# Reading a nanobody interface with a bacterial DJ-1/PfpI family protein

The starting design is a 117-residue nanobody that sits against a bacterial DJ-1/PfpI family protein, possibly a single domain of it.

Target: LGGFDAVFVPGGMATRRLKDDAGFISWLATARDAKYKFSVCTGSLLLGAAGFLRGKRATTHPFCYDLLAPYCADVVHERLARESLPAGGEIITAGGVSSSIELGLCVIEKFAGVQAREAAAAAMDYPYYGLRSKFVR

Starting nanobody: QVQLQESGGGLVQPGGSLRLSCAASGSIIRIDDMGWYRQAPGKQRELVAAIFSDGETLYADSVKGRFTISRDNAKNTVYLQMNSLKPEDTAVYYCTAWNERPYRLYWGQGTQVTVSS

Residues are numbered sequentially along each chain, without an antibody numbering scheme. The nanobody's D33, Y37, L47, A50, F52, W98 and L105 gather around F63, on a target loop. Its CDR3 also reaches the target's R79 and the stretch from G96 to S99, where a loop enters a helix.

Every structure and every effect on binding described here comes from computation, not experiment. Each candidate is compared with the baseline, the best design up to that point.

## E100I+R101P+L105N

In CDR3, E100 hydrogen-bonds to the target's R79, V97 and S98, R101 rests on target Y128, and L105 meets target F63. What happens when all three change?

The modelled interaction gets far weaker, and no reliable pose emerges. Isoleucine cannot make glutamate's side-chain hydrogen bonds, but proline and asparagine may share the blame.

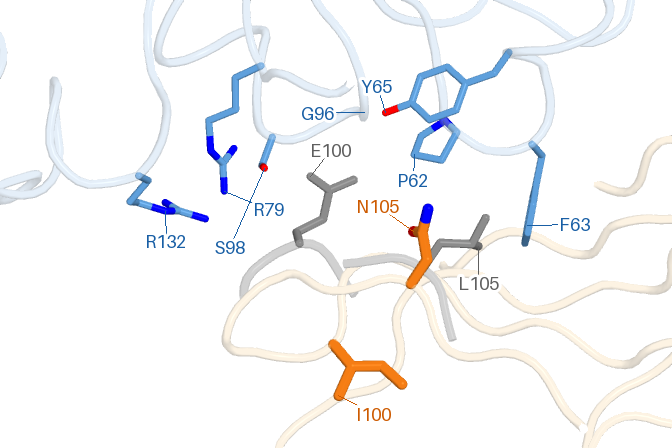
E100I and L105N are overlaid on the earlier pose near target F63, R79 and S98, with old side chains gray, new ones orange and target residues blue. Here and below, any dashes link polar atoms that lie close in one sampled model; the text counts only contacts that most of the models share.

## L58A+Y103L

L58 in CDR2 has no steady contact, while Y103 in CDR3 lies against the target's E78 and R79 and hydrogen-bonds to its G96 and S99. Can smaller side chains serve?

Predicted binding falls sharply, leaving the placement uncertain. Losing tyrosine's ring and hydroxyl is the likelier cause, though neither change is tested alone.

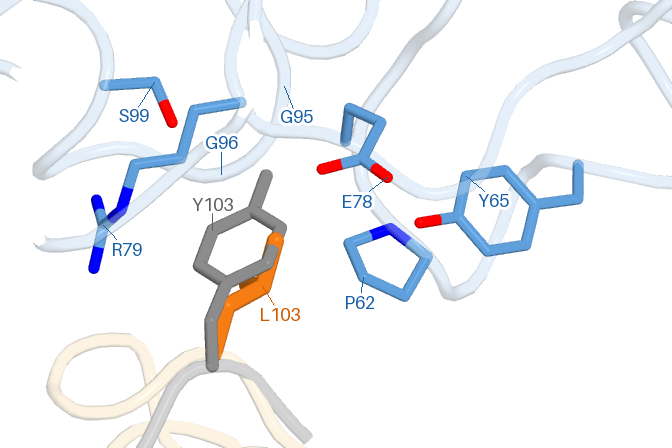
Y103L is overlaid on the earlier pose beside target E78, R79, G96 and S99.

## R101E+P102G

R101 touches the target's Y128, and its CDR3 neighbor P102 makes no lasting contact. What comes of reversing a charge and loosening the backbone?

The modelled interaction gets stronger, and this candidate becomes the baseline. E101 forms a salt bridge with the target's R132 and backbone hydrogen bonds with its R79 and R132, although the binder's W98 loses touch with target H61. An acid plausibly suits these arginines better. G102 makes no steady contact but may help the loop adjust, so the credit cannot be divided.

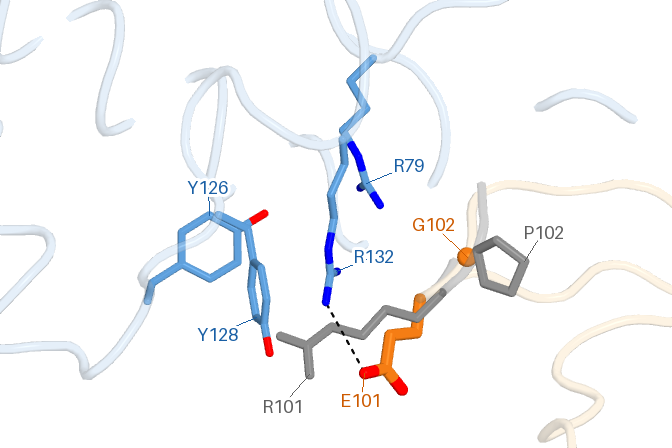
R101E and P102G are shown with target R79, Y128 and R132.

## T57V+Y103I+L105F

T57 in CDR2 grazes the target's M13. Y103 still meets target E78, R79 and G96, and L105 leans on target F63. How do more hydrophobic replacements fare?

They leave the modelled interaction much weaker, with no trustworthy pose. Isoleucine lacks tyrosine's hydrogen-bonding group and phenylalanine might crowd target F63, but the effects are inseparable.

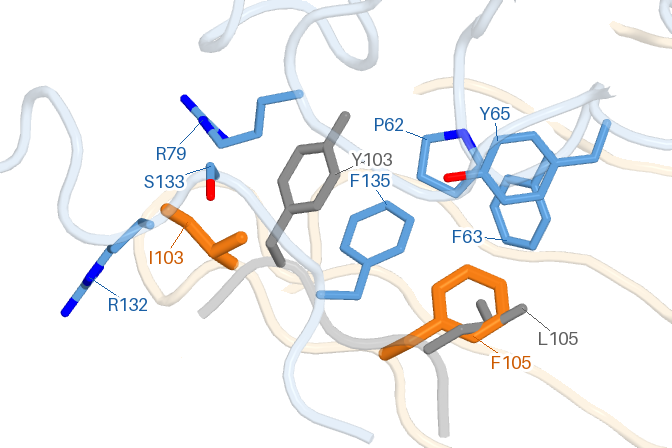
Y103I and L105F appear among target F63, R79 and F135.

## F52M+E100L+Y103D

F52 in CDR2 lies against the target's H61 and F63, while E100 and Y103 work along target R79 and G96. Can methionine, leucine and aspartate take over?

Computed binding drops steeply, and the complex has no dependable arrangement. Two aromatic rings and a hydrogen-bonding carboxylate leave their sites together, and any of these losses could matter.

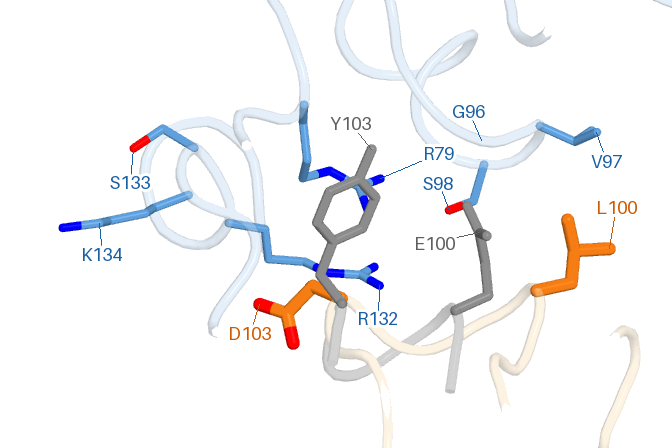
Y103D and E100L are drawn with target R79, G96, V97 and S98.

## S53I

S53 in CDR2 has no consistent contact with the target. Does a larger, greasier side chain make a difference?

The modelled interaction stays about the same, and the baseline keeps serine. Isoleucine finds no steady partner either, which probably explains the indifference.

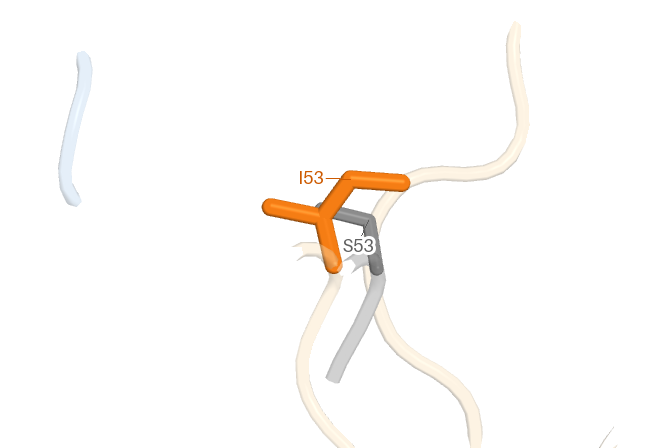
S53I is shown with no target residue close enough to draw.

## G35I

G35 in CDR1 only brushes the target's F63. What if it gains a branched side chain?

This change alone makes the modelled interaction far weaker, and no convincing pose remains. Glycine probably leaves room for the target's ring or for the binder residues around it, and isoleucine would fill that space.

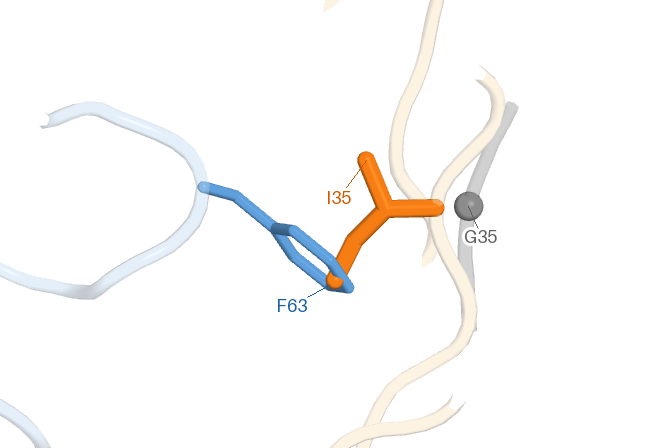
G35I is overlaid on the earlier pose next to target F63.

## A50P+L58F+W98I

In CDR2, A50 touches the target's F63 and L58 now rests against target R16. W98 in CDR3 covers target P62 and F63. Can these surfaces be reshaped together?

The modelled interaction weakens, so the baseline stands. Each new residue keeps its predecessor's partners, and the binder's D32 and D33 gain packing against target V97 and H61, respectively. However, F52 loses target F63, and E100 loses target R79 and G96 while gaining a backbone bond to S98. The fit seems to shift unfavorably, with no single change clearly responsible.

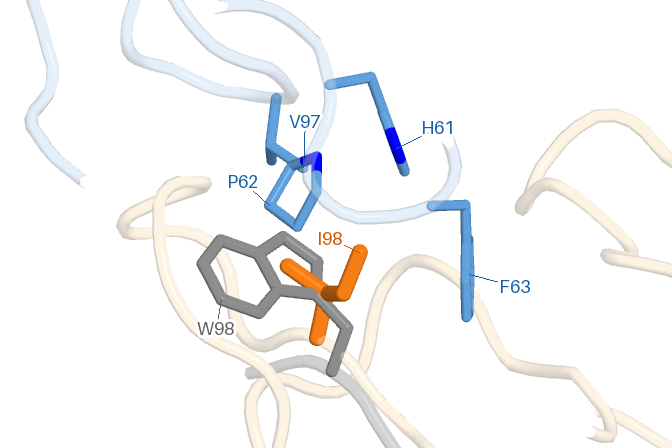
W98I is shown with target H61, P62, F63 and V97.

## G35K+Y103I

G35 sits at the edge of the target's F63, and Y103 contacts target E78, R79 and G96. Is there room for lysine at one site and a use for isoleucine at the other?

Predicted binding is much weaker, without a settled pose. Lysine may crowd the space as isoleucine seemed to at position 35, though removing the tyrosine could also account for the result.

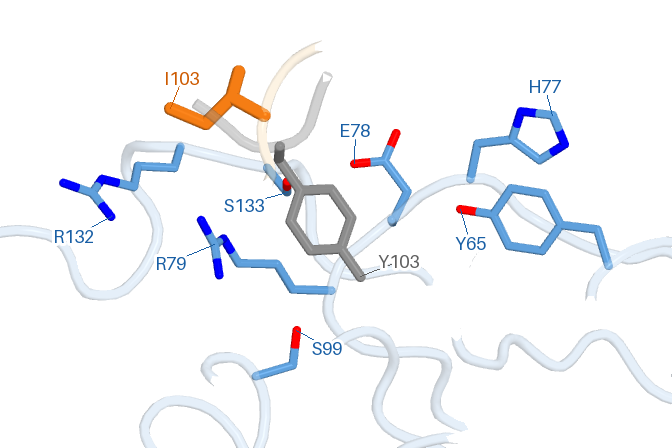
Y103I is overlaid on the earlier pose near target E78, R79 and S99.

## F52W+T96H+W98S

F52 contacts the target's H61 and F63. In CDR3, T96 skims that same F63, and W98 lies over it and target P62. What follows from redistributing bulk around this loop?

A large loss of modelled binding follows, and the nanobody cannot be placed reliably. Two larger side chains may crowd the loop while serine uncovers it, but these explanations remain untested separately.

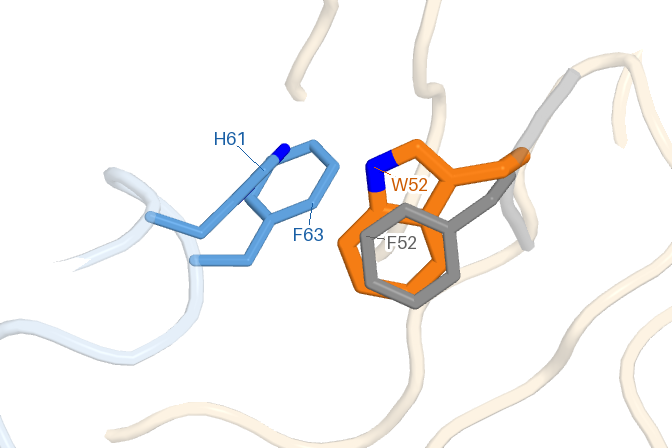
F52W is overlaid on the earlier pose beside target H61 and F63.

## E100R

E100 lies along the target's G96, V97 and S98, hydrogen-bonding to the backbone of the latter two and to the S98 side chain. Its own backbone bonds to target R79. Does the site accept the opposite charge?

The modelled interaction becomes far weaker, with no credible pose. Backbone NH groups at the start of a helix welcome a carboxylate. Arginine is longer, positive and a hydrogen-bond donor, so it probably mismatches this site.

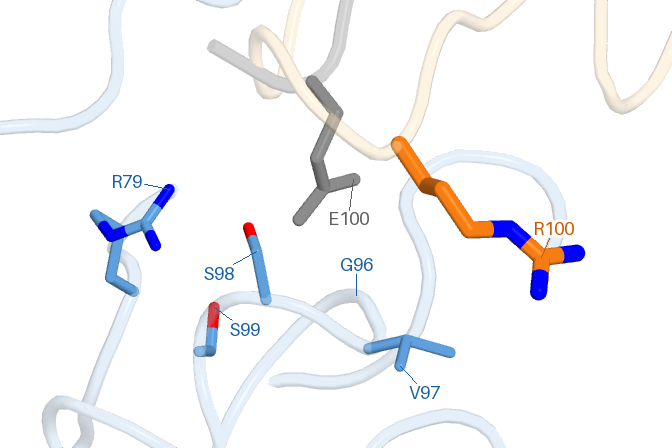
E100R is drawn with target R79 and G96 through S99.

## Y59H+E100P

Y59 in CDR2 hydrogen-bonds through its backbone to the target's R16, and E100 holds the start of the target helix at V97. What do histidine and proline do here?

Computed binding weakens greatly, and the pose is unresolved. Histidine could in principle keep a backbone bond, whereas proline removes the carboxylate and constrains CDR3. That makes E100P the likelier cause, though it is not isolated.

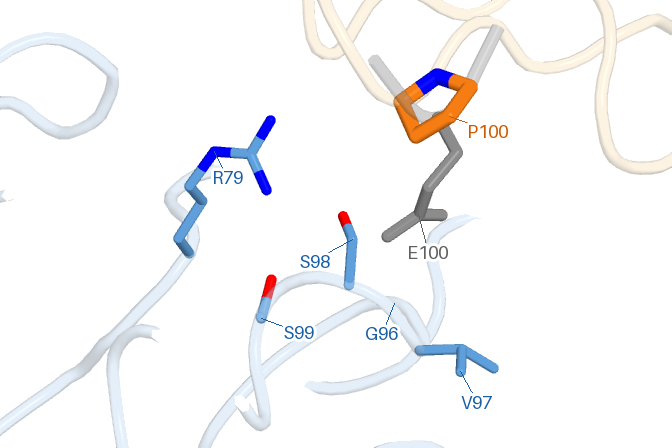
E100P appears beside target R79, V97 and S98.

## E56A

E56 in CDR2 rests against the target's M13. How much does trimming it to alanine matter?

Predicted binding hardly moves, and the baseline retains glutamate. Alanine still touches target M13, suggesting that this contact needs neither the charge nor the full side chain.

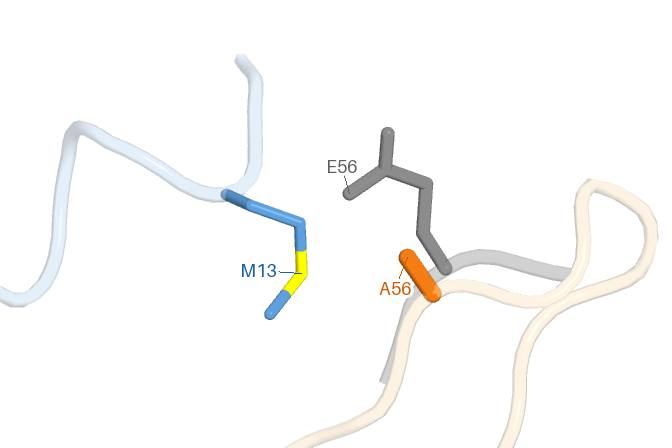
E56A is shown next to target M13.

## L58K

L58 lies against R16, on a target helix. Can lysine fill the same role?

The modelled interaction gets much weaker, and no orientation is well supported. Lysine puts a positive charge beside an arginine and removes a branched hydrophobic surface, either of which could explain the loss.

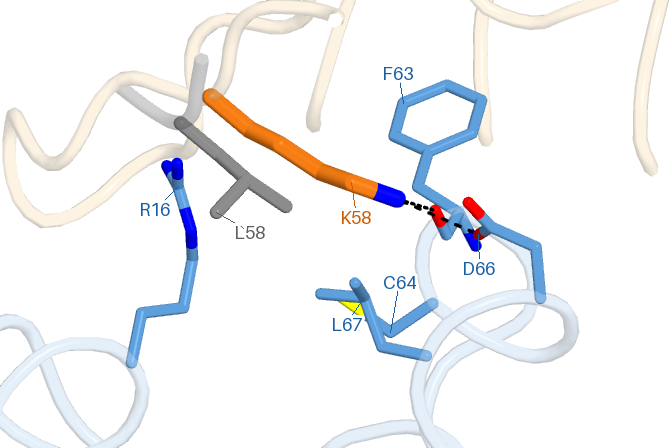
L58K is drawn with target R16, F63 and L67.

## E100D

E100 engages the target's G96 through S98 and reaches target R79 with its backbone. What if the acid is one carbon shorter?

The modelled interaction strengthens, and E100D joins the baseline. Aspartate keeps the hydrogen bonds to target V97 and S98, and its backbone bonds to S98 in place of R79. Elsewhere, the binder's L58 gains target L67 and W98 regains target H61. The shorter acid may let the nanobody settle closer while still satisfying the helix.

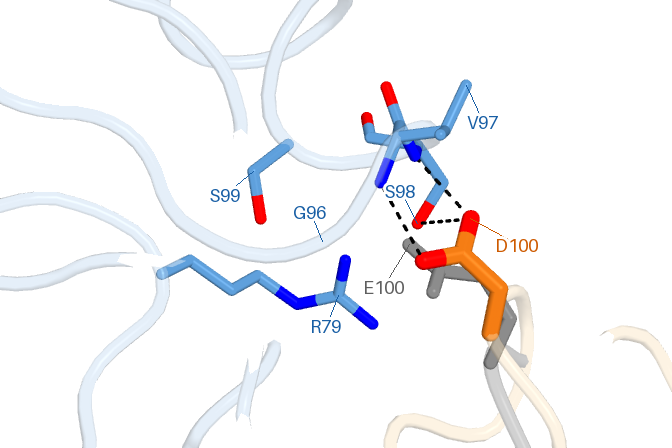
E100D is shown with target R79, G96, V97 and S98.

## S53I+W98Y+D100E

S53 has no steady partner, W98 covers the target's H61, P62 and F63, and D100 holds target V97 and S98. What happens when isoleucine and tyrosine arrive as glutamate returns?

The modelled interaction gets stronger, and all three changes are carried forward. Y98 keeps tryptophan's partners and adds target F135. E100 recovers its backbone bond to target R79, while I53 has no steady contact. The binder's Y103 gains target P62 and F135 and a backbone-to-backbone bond with V136.

Because S53I was neutral earlier and aspartate had outperformed glutamate, W98Y is the likeliest contributor. That remains an inference, since it is never tried alone.

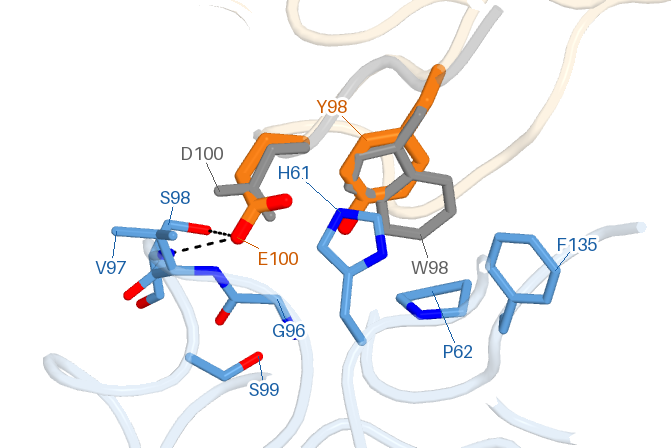
D100E and W98Y are drawn with target H61, P62, V97, S98 and F135.

## What this target wants from a binder

The best design overall carries S53I+W98Y+R101E+P102G relative to the start. Its predicted binding is far stronger, though the modelled interface is only moderately certain.

Final nanobody: QVQLQESGGGLVQPGGSLRLSCAASGSIIRIDDMGWYRQAPGKQRELVAAIFIDGETLYADSVKGRFTISRDNAKNTVYLQMNSLKPEDTAVYYCTAYNEEGYRLYWGQGTQVTVSS

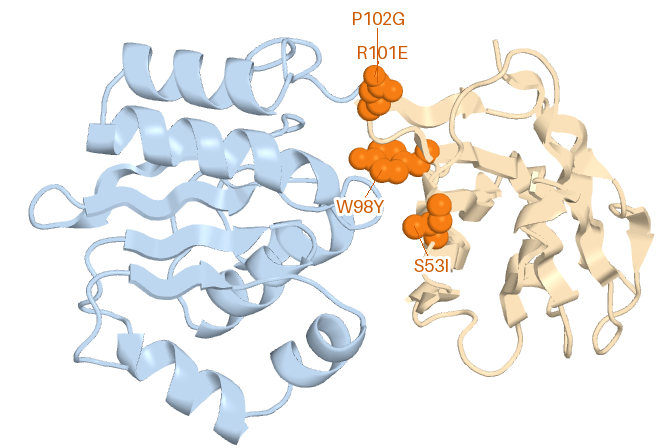
The whole final complex shows the target in pale blue and the binder in pale orange, with side chains that differ from the start as orange spheres.

The predictions favor a close, largely hydrophobic cradle for the target's F63, built from the binder's Y37, L47, A50, F52, Y98 and L105. D33 adds a hydrogen bond to target H61, and glycine at binder position 35 appears to preserve necessary room.

In CDR3, they favor an acid at position 100, aspartate or glutamate, against the target's V97 and S98. Glutamate at 101, introduced together with glycine at 102, pairs with target R132. Tyrosines at 98 and 103 reach target P62 and F135, and the backbones of Y103 and L105 bond to target V136. Every candidate replacing Y103 fares far worse in the models, though each carries other changes too.

In CDR2, leucine at 58 suits the target's R16 and L67, while positions 53 and 56 tolerate the substitutions tried. The clearest things to avoid, by these predictions, are bulk at binder position 35 and positive charge at 58 or 100.